# Side-chain replacements in a minibinder against a DUF1349 protein

## The starting design and its site

The starting design was a helical minibinder of 72 residues, set against the β-strands of a DUF1349 domain-containing protein from Phycisphaera sp. All structures and binding outcomes described here were computed, not measured.

Target sequence: MNRTVILKHTLPDGSWHYDWLIQINQDDAMPLLTFRTGHRRPDELGNFQAERISDHRAFYLDYEGPISEGRGEVIRVAAGEVVSAAISRSAFAVVLAFDDRKLEFAGAPIGEGRWSVTVAKG

Starting binder sequence: SSSEFFEFAKELIENIDDKNAIRLAAALLRLLKEHGSNSSEFKELKKLIKELAKRNGISRSEFKDLIKEVKQ

The predicted pose of the binder on its target:
């Protein structure tokens, strides 16, 4: 079963943001679909915007701790499973399960690396 | 753009015969609605999702609930 995590990345200056990592390929050698969601938890209802960032290695599905060269640290604030996913250059749709909560997401680019995302109960 | 969402959702529906595809397509329909869809694209996608739901044994009431959620 493919996995998803929400990480809180805290920088040395105390600023922080969430990173949202979604496994879309069963091969752990393949990178994760990754969004930076600022101070917004993506597992809450309501629409939000996110920055599509470089895909993360699957290593980060299980990692918590310092990030290299003093770039802060990450902690995992949520973990779940990917129930279903469809992804293209122009949009994604995923159903994610966090414990007993299913959430339905769809997102598309709105320019400059930013994406608009909708969330609903599954 | 809304047309890109529509074409992606249409392709998904046409190539997948799966209950989870219904949920994914509904999510894209919701996104299309949020981004100023034209009513023709919304109606066509809704019809395609209804046909997929019927093929996969989704009840009429379950489909109506799904569409009601999309329209909220």
């Amino acid at each position: 079963m493919n996995r998803t995590v929400i990480l809180k990345h805290t920088l040395p200056d105390g600023s922080w943001h969430y990173d949202w990592l979604i496994q879309i390929n069963q091969d752990d050698a393949m990178p994760l679909l990754t969004f930076r969601t600022g101070h917004r938890r993506p597992d809450e209802l309501g629409n939000f915007q996110a920055e599509r960032i470089s895909d993360h290695r699957a290593f980060y599905l299980d990692y918590e701790g310092p990030i290299s060269e003093g770039r802060g640290e990450v902690i995992r604030v949520a973990a779940g499973e990917v129930v279903s996913a469809a992804i293209s250059r122009s949009a994604f749709a995923v159903v994610l399960a966090f414990d007993d909560r299913k959430l339905e997401f769809a997102g598309a680019p709105i320019g400059e690396g930013r994406w608009s995302v909708t969330v609903a109960k599954g | 753009s809304s047309s890109e969402f529509f074409e992606f959702a249409k392709e998904l529906i046409e190539n997948i015969d799966d209950k989870n595809a219904i949920r994914l397509a509904a999510a894209l329909l919701r996104l299309l609605k949020e981004h100023g869809s034209n009513s023709s694209e919304f109606k066509e996608l809704k019809k395609l999702i209804k046909e997929l739901a019927k093929r996969n044994g989704i009840s009429r009431s379950e489909f109506k609930d799904l569409i009601k959620e999309v329209k909220q």

From binder helix 1, Phe8 lay across target Ala86, Ile87, Ser88, Ala91 and Phe92, flanked by Phe5 and Leu12. From helix 2, Leu24, Leu28 and Leu31 covered a surface of mostly small target residues, including Ala93, Ala106 and Gly107. Binder Arg23 and Arg30 formed salt bridges with target Glu104.

Each trial modified the best design so far, called the reference, and was compared with it.

## The central strand surface

Trial 1 put tyrosine in place of Phe5, glutamate in place of Leu24 and phenylalanine in place of His35. Under these replacements, the interface was predicted to become far weaker. Phe5 had rested on target Ala108, Leu24 on Ser84, Ala85, Ala93 and Val94, and His35 had grazed Ile110 and Ser116. The variant could not be placed reliably. Burying a charge at position 24 was a plausible cause, although the three effects were not separated.

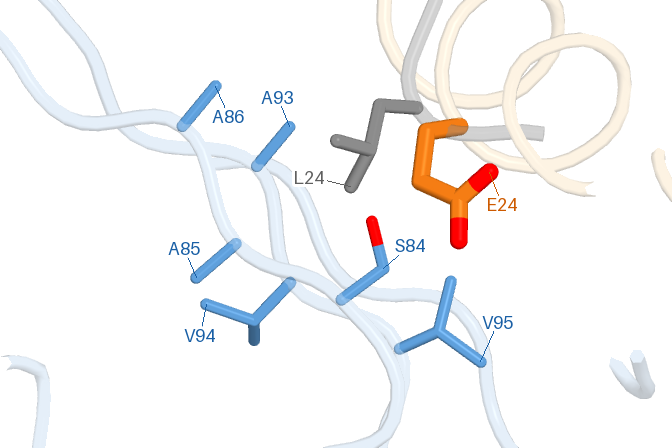
Glutamate (orange) in place of binder Leu24 (gray), overlaid on the earlier pose, with target residues including Ser84, Ala93 and Val94 in blue. Only one of the repeated predictions is pictured each time, with dashes for its possible hydrogen bonds; some don't hold up in repeat predictions, and the text doesn't count them.

In trial 2, with serine in place of Ala27, the binder's modelled hold on the target was far weaker. Alanine had only brushed target Glu104, Phe105, Ala106 and Thr118, yet the variant had no dependable binding orientation. This spot may have offered a hydroxyl neither room nor a partner to compensate for lost water.

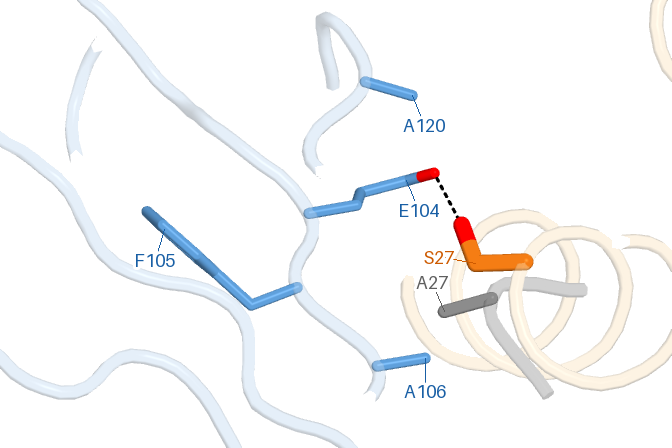
Serine in place of binder Ala27, beside target Glu104, Phe105 and Ala106.

With tryptophan in place of Phe8 in trial 3, the design was expected to rank far below the reference as a binder. The phenyl ring had spanned the target stretch from Ala86 to Phe92, and no credible complex emerged without it. The larger indole probably did not fit the same space.

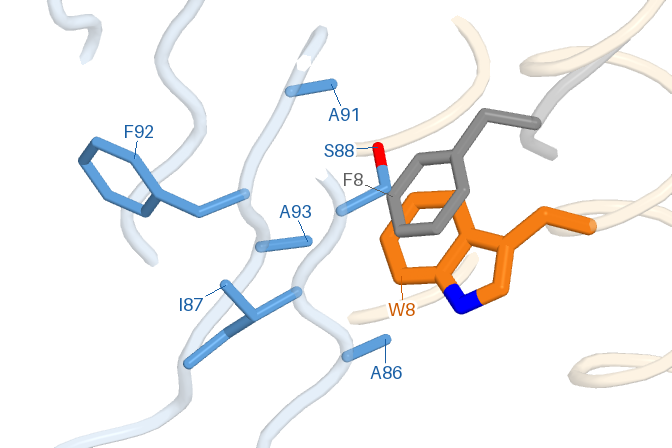
Tryptophan in place of binder Phe8, with target Ala86, Ile87, Ser88 and Phe92.

## Helix 2 near target Glu104 and Ala93

Trial 4 put lysine in place of Ala26, and the variant's predicted binding outperformed the reference. Alanine had made no lasting target contact, whereas the long, positively charged lysine formed a salt bridge with Glu104, which likely explained the gain. Binder Arg23 also gained contact with target Val95, and Ala27 with Glu104 and Ala106, while binder Glu4 drew back from Ser90. Lys26 was carried forward.

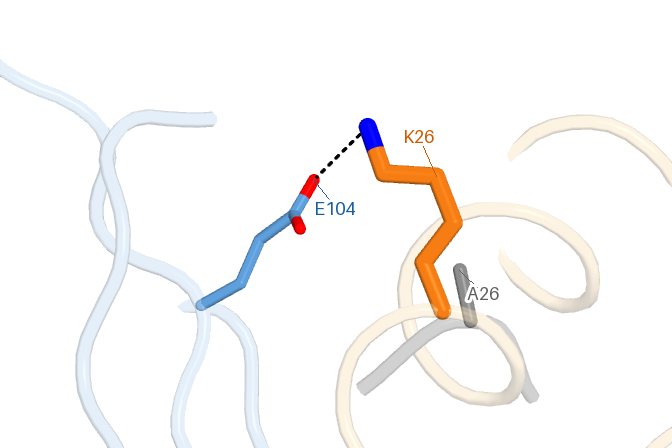
Lysine in place of binder Ala26, with target Glu104.

Carrying isoleucine in place of Leu28, the trial 5 design was predicted to bind better than the reference. Both side chains rested against target Ala93. Elsewhere, binder Phe5 reached target Ser116 and binder Glu11 hydrogen-bonded to Ser88, while Ala27 lost its contact with Ala106. Branching nearer the backbone may have adjusted how the helices sat while preserving the nonpolar contact. Ile28 was retained.

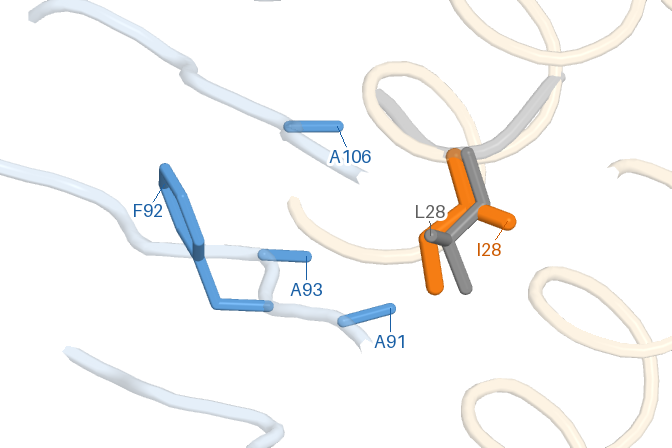
Isoleucine in place of binder Leu28, near target Ala91, Phe92, Ala93 and Ala106.

Under the trial 6 replacement, tyrosine in place of Leu24, the computed interface became far weaker. Leucine had fitted among target Ser84, Ala85, Ala93, Val94 and Val95; with tyrosine, the binder's position was unresolved. A long, rigid ring with a polar tip was presumably a poor match for this close-fitting patch.

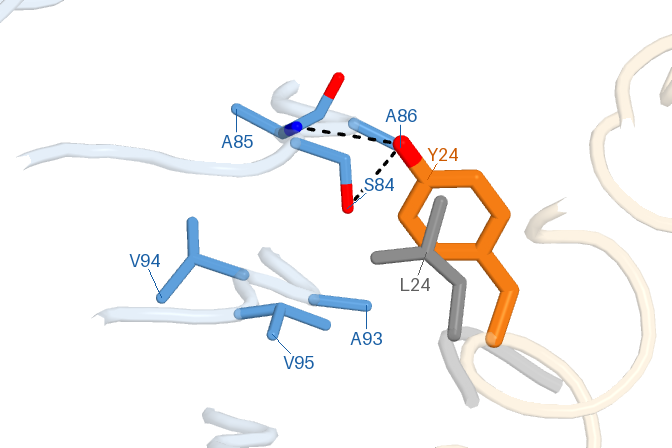
Tyrosine in place of binder Leu24, with target Ser84, Ala85, Ala93 and Val95.

## The end of helix 2 near target Ser116 and Thr118

Trial 7 combined tyrosine in place of Ile28, histidine in place of Leu31 and lysine in place of Glu34. In this variant, the predicted hold on the target was far weaker. Ile28 had contacted target Ala93, Leu31 had covered Ala106, Gly107, Ser116 and Thr118, and Glu34 had hydrogen-bonded to Asn47. No reliable arrangement replaced these contacts, and this trial alone could not distinguish the effects of bulk, polarity and charge.

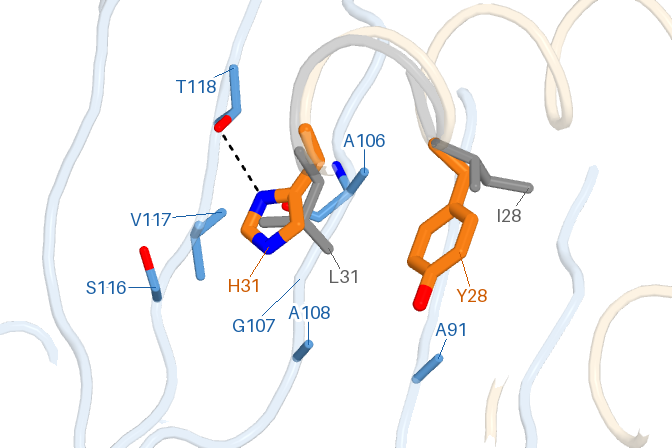
Histidine in place of binder Leu31 and tyrosine in place of Ile28, with target Ala91, Ala106, Gly107 and Thr118.

With only lysine in place of Glu34, the trial 8 design ranked alongside the reference in predicted binding. The hydrogen bond to target Asn47 gave way to simple packing against the same residue. Tolerance of the charge reversal suggested that this bond contributed little, and that lysine alone did not explain trial 7. Glu34 was kept.

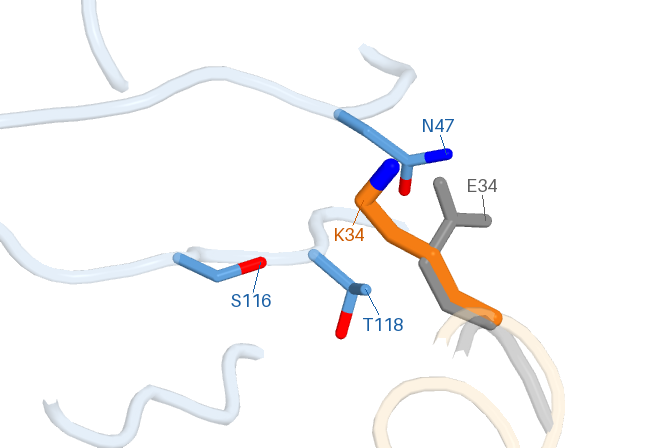
Lysine in place of binder Glu34, near target Asn47, Ser116 and Thr118.

Trial 9 introduced histidine in place of Leu31, glutamine in place of His35 and glutamate in place of Lys46. The variant's computed binding surpassed that of the reference. His31 preserved leucine's contacts and added hydrogen bonds to target Thr118 and the backbone of Ala106. Gln35 hydrogen-bonded to target Ser116, as histidine had, and position 46 in helix 3 had no lasting target contact in either form. Binder Phe5 shifted from target Ala108, Ile110 and Ser116 to Ala91, while Phe8 regained contact with Ala86 and Ile87.

A ring able both to pack and to satisfy nearby polar groups offered a plausible explanation, but no variant isolated His31. All three replacements entered the reference.

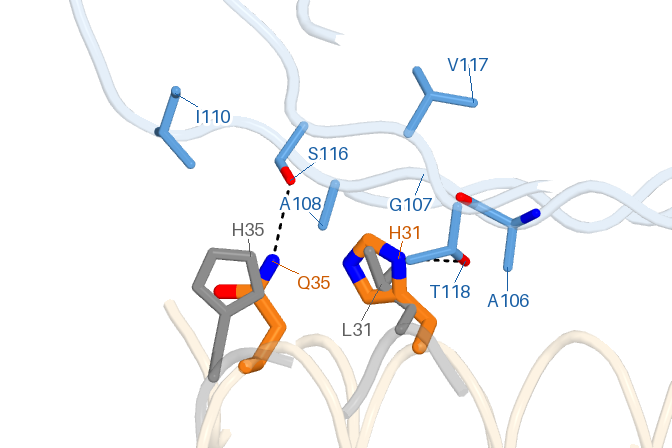
Histidine in place of binder Leu31 and glutamine in place of His35, with target Ala106, Ser116 and Thr118.

## Helix 1 beside target Ser90

Carrying aspartate in place of Glu4, the trial 10 design was expected to bind much like the reference. Both acidic side chains only skimmed target Ser90, so their length probably mattered little. Binder Phe5 recovered contact with target Ala108, and binder Asn20 lost contact with Val83. The reference was unchanged.

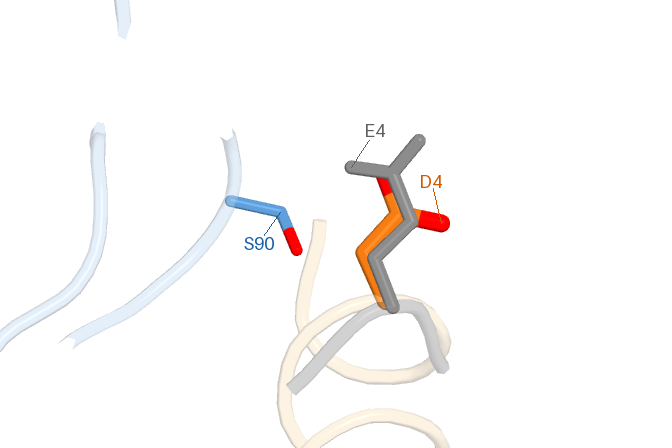
Aspartate in place of binder Glu4, beside target Ser90.

## The face of helix 2 and the following loop

Trial 11 put phenylalanine in place of Leu24, valine in place of His31 and threonine in place of Glu34. Under these replacements, the modelled interface became far weaker, with no trustworthy placement of the binder. Phenylalanine may have crowded leucine's site around target Ala93 and Val95, and valine could not supply histidine's side-chain hydrogen bonds. Glu34 had lain against target Thr118. The individual contributions remained unknown.

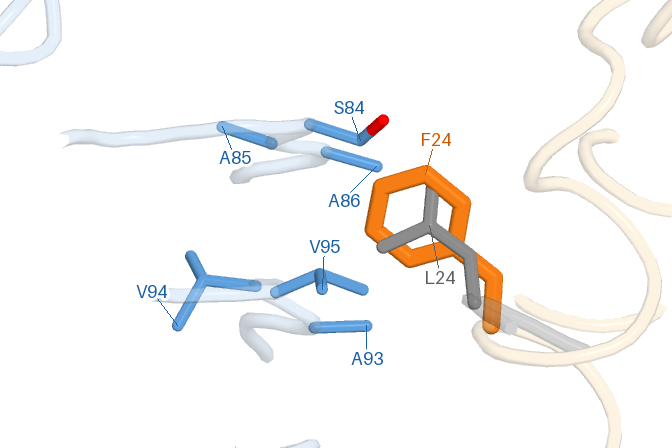
Phenylalanine in place of binder Leu24, with target Ser84, Ala93, Val94 and Val95.

In trial 12, with isoleucine in place of Ser37, the binder's predicted hold was far weaker. Neither residue made sustained contact with the target from this loop. Binder Leu24 gained target Ala85 and Ala27 lost Phe105, but these small shifts did not explain so large a decline.

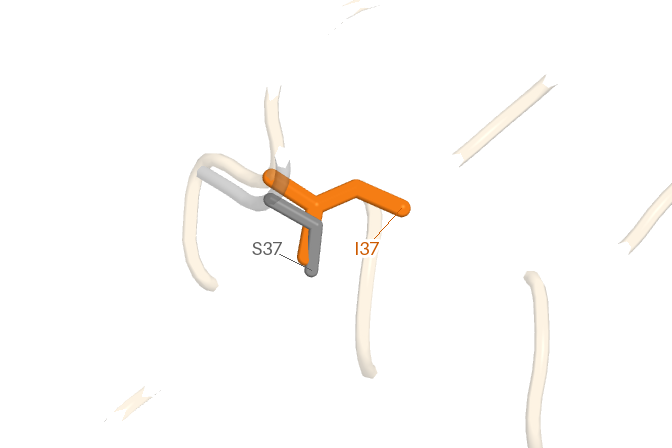
Isoleucine in place of binder Ser37, with no target residue near enough to show.

Trial 13 used isoleucine in place of Leu24, methionine in place of Arg30 and aspartate in place of Glu34. With these, the design was predicted to rank far below the reference as a binder. Ile24 kept target Val95 but lost Ser84, Ala93 and Val94. Met30 preserved arginine's contact with Ala120, and Asp34 hydrogen-bonded to Thr118, where glutamate had packed.

Binder Lys26 exchanged its Glu104 salt bridge for a hydrogen bond to the backbone of target Lys121, and Asn20 left Val83 and Ser84, although Phe5 and Phe8 gained contacts. Reduced coverage at position 24 and the lost bridge may both have contributed.

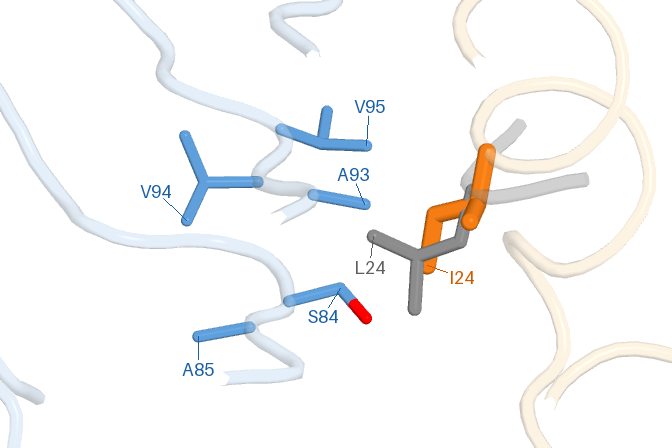
Isoleucine in place of binder Leu24, with target Ser84, Ala93, Val94 and Val95.

Trial 14 tested tyrosine in place of Ile28 alone, and its predicted binding fell far short of the reference. Isoleucine had sat against target Ala93, whereas the variant found no well-defined position. The ring was probably too large there, which could also have accounted for trial 7.

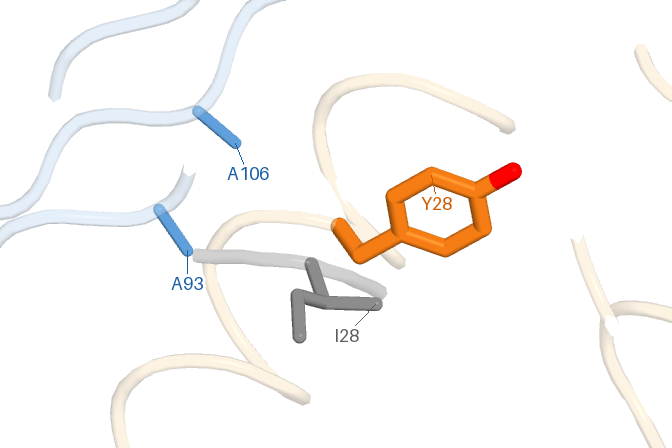
Tyrosine in place of binder Ile28, overlaid on the earlier pose beside target Ala93 and Ala106.

Carrying leucine in place of Arg23, alanine in place of Lys26 and alanine in place of Ile28, the trial 15 design was computed to bind far worse than the reference. Leu23 still contacted target Val95 and Glu104, but the salt bridges from positions 23 and 26 were gone. Ala28 lost target Ala93 and only grazed Ala106, while binder Phe8 picked up Ala93. Lost charge pairing and thinner packing were both plausible causes.

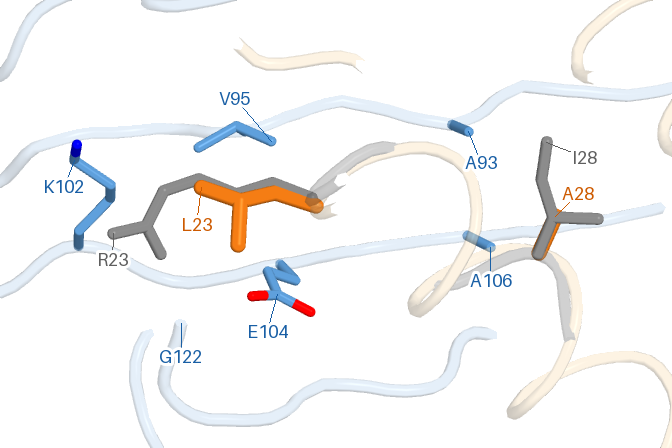
Leucine in place of binder Arg23 and alanine in place of Ile28, with target Ala93, Val95, Glu104 and Ala106.

## Helix 1 near target Ala91

Under the trial 16 replacement, alanine in place of Phe5, the interface was predicted to weaken. The ring had rested on target Ala91, whereas the methyl group made no persistent contact. Binder Asn20, Leu24 and Ala27 also lost target Val83, Val95 and Phe105, respectively, although Leu24 gained Ala85. The ring may therefore have helped seat the wider interface, and it was kept.

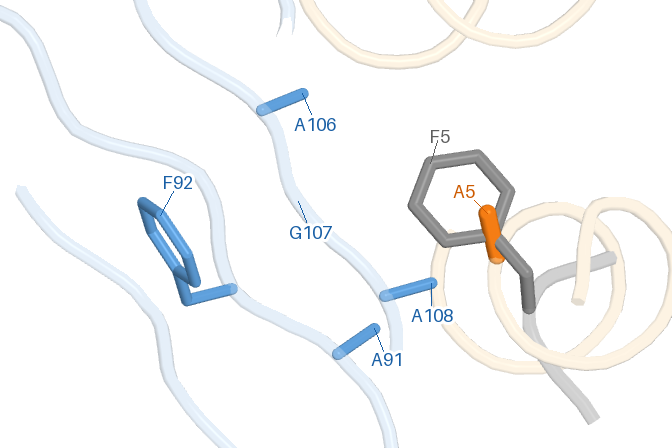
Alanine in place of binder Phe5, with target Ala91, Phe92 and Ala108.

## The resulting interface

The best design came from trial 9, and its predicted binding was far better than that of the start. It carried the new residues Lys26, Ile28, His31, Gln35 and Glu46, and its interface was modelled with confidence.

Final binder sequence: SSSEFFEFAKELIENIDDKNAIRLAKAILRHLKEQGSNSSEFKELEKLIKELAKRNGISRSEFKDLIKEVKQ

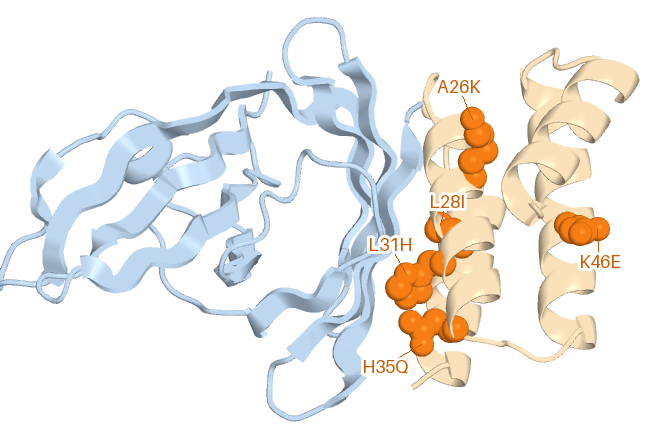
The final complex, with the target in pale blue, the binder in pale orange and side chains that differ from the start as orange spheres.

The predictions favored closely fitted nonpolar side chains over the target's alanine-rich strands: phenylalanine at binder positions 5 and 8, leucine at 24, alanine at 27 and isoleucine at 28. Around this core, they favored positive residues facing target Glu104, most clearly Lys26, alongside Arg23. His31 and Gln35 supplied hydrogen bonds to target Ala106, Thr118 and Ser116, though their support came from a combined trial. Binder positions 4 and 34 each tolerated the replacement tested alone.

The predictions argued against larger aromatic rings at positions 8, 24 and 28, a hydroxyl at 27 and removal of the ring at 5. Every variant that replaced Leu24 fared far worse. So did isoleucine in place of Ser37, a warning that a position without target contacts was not necessarily free to vary.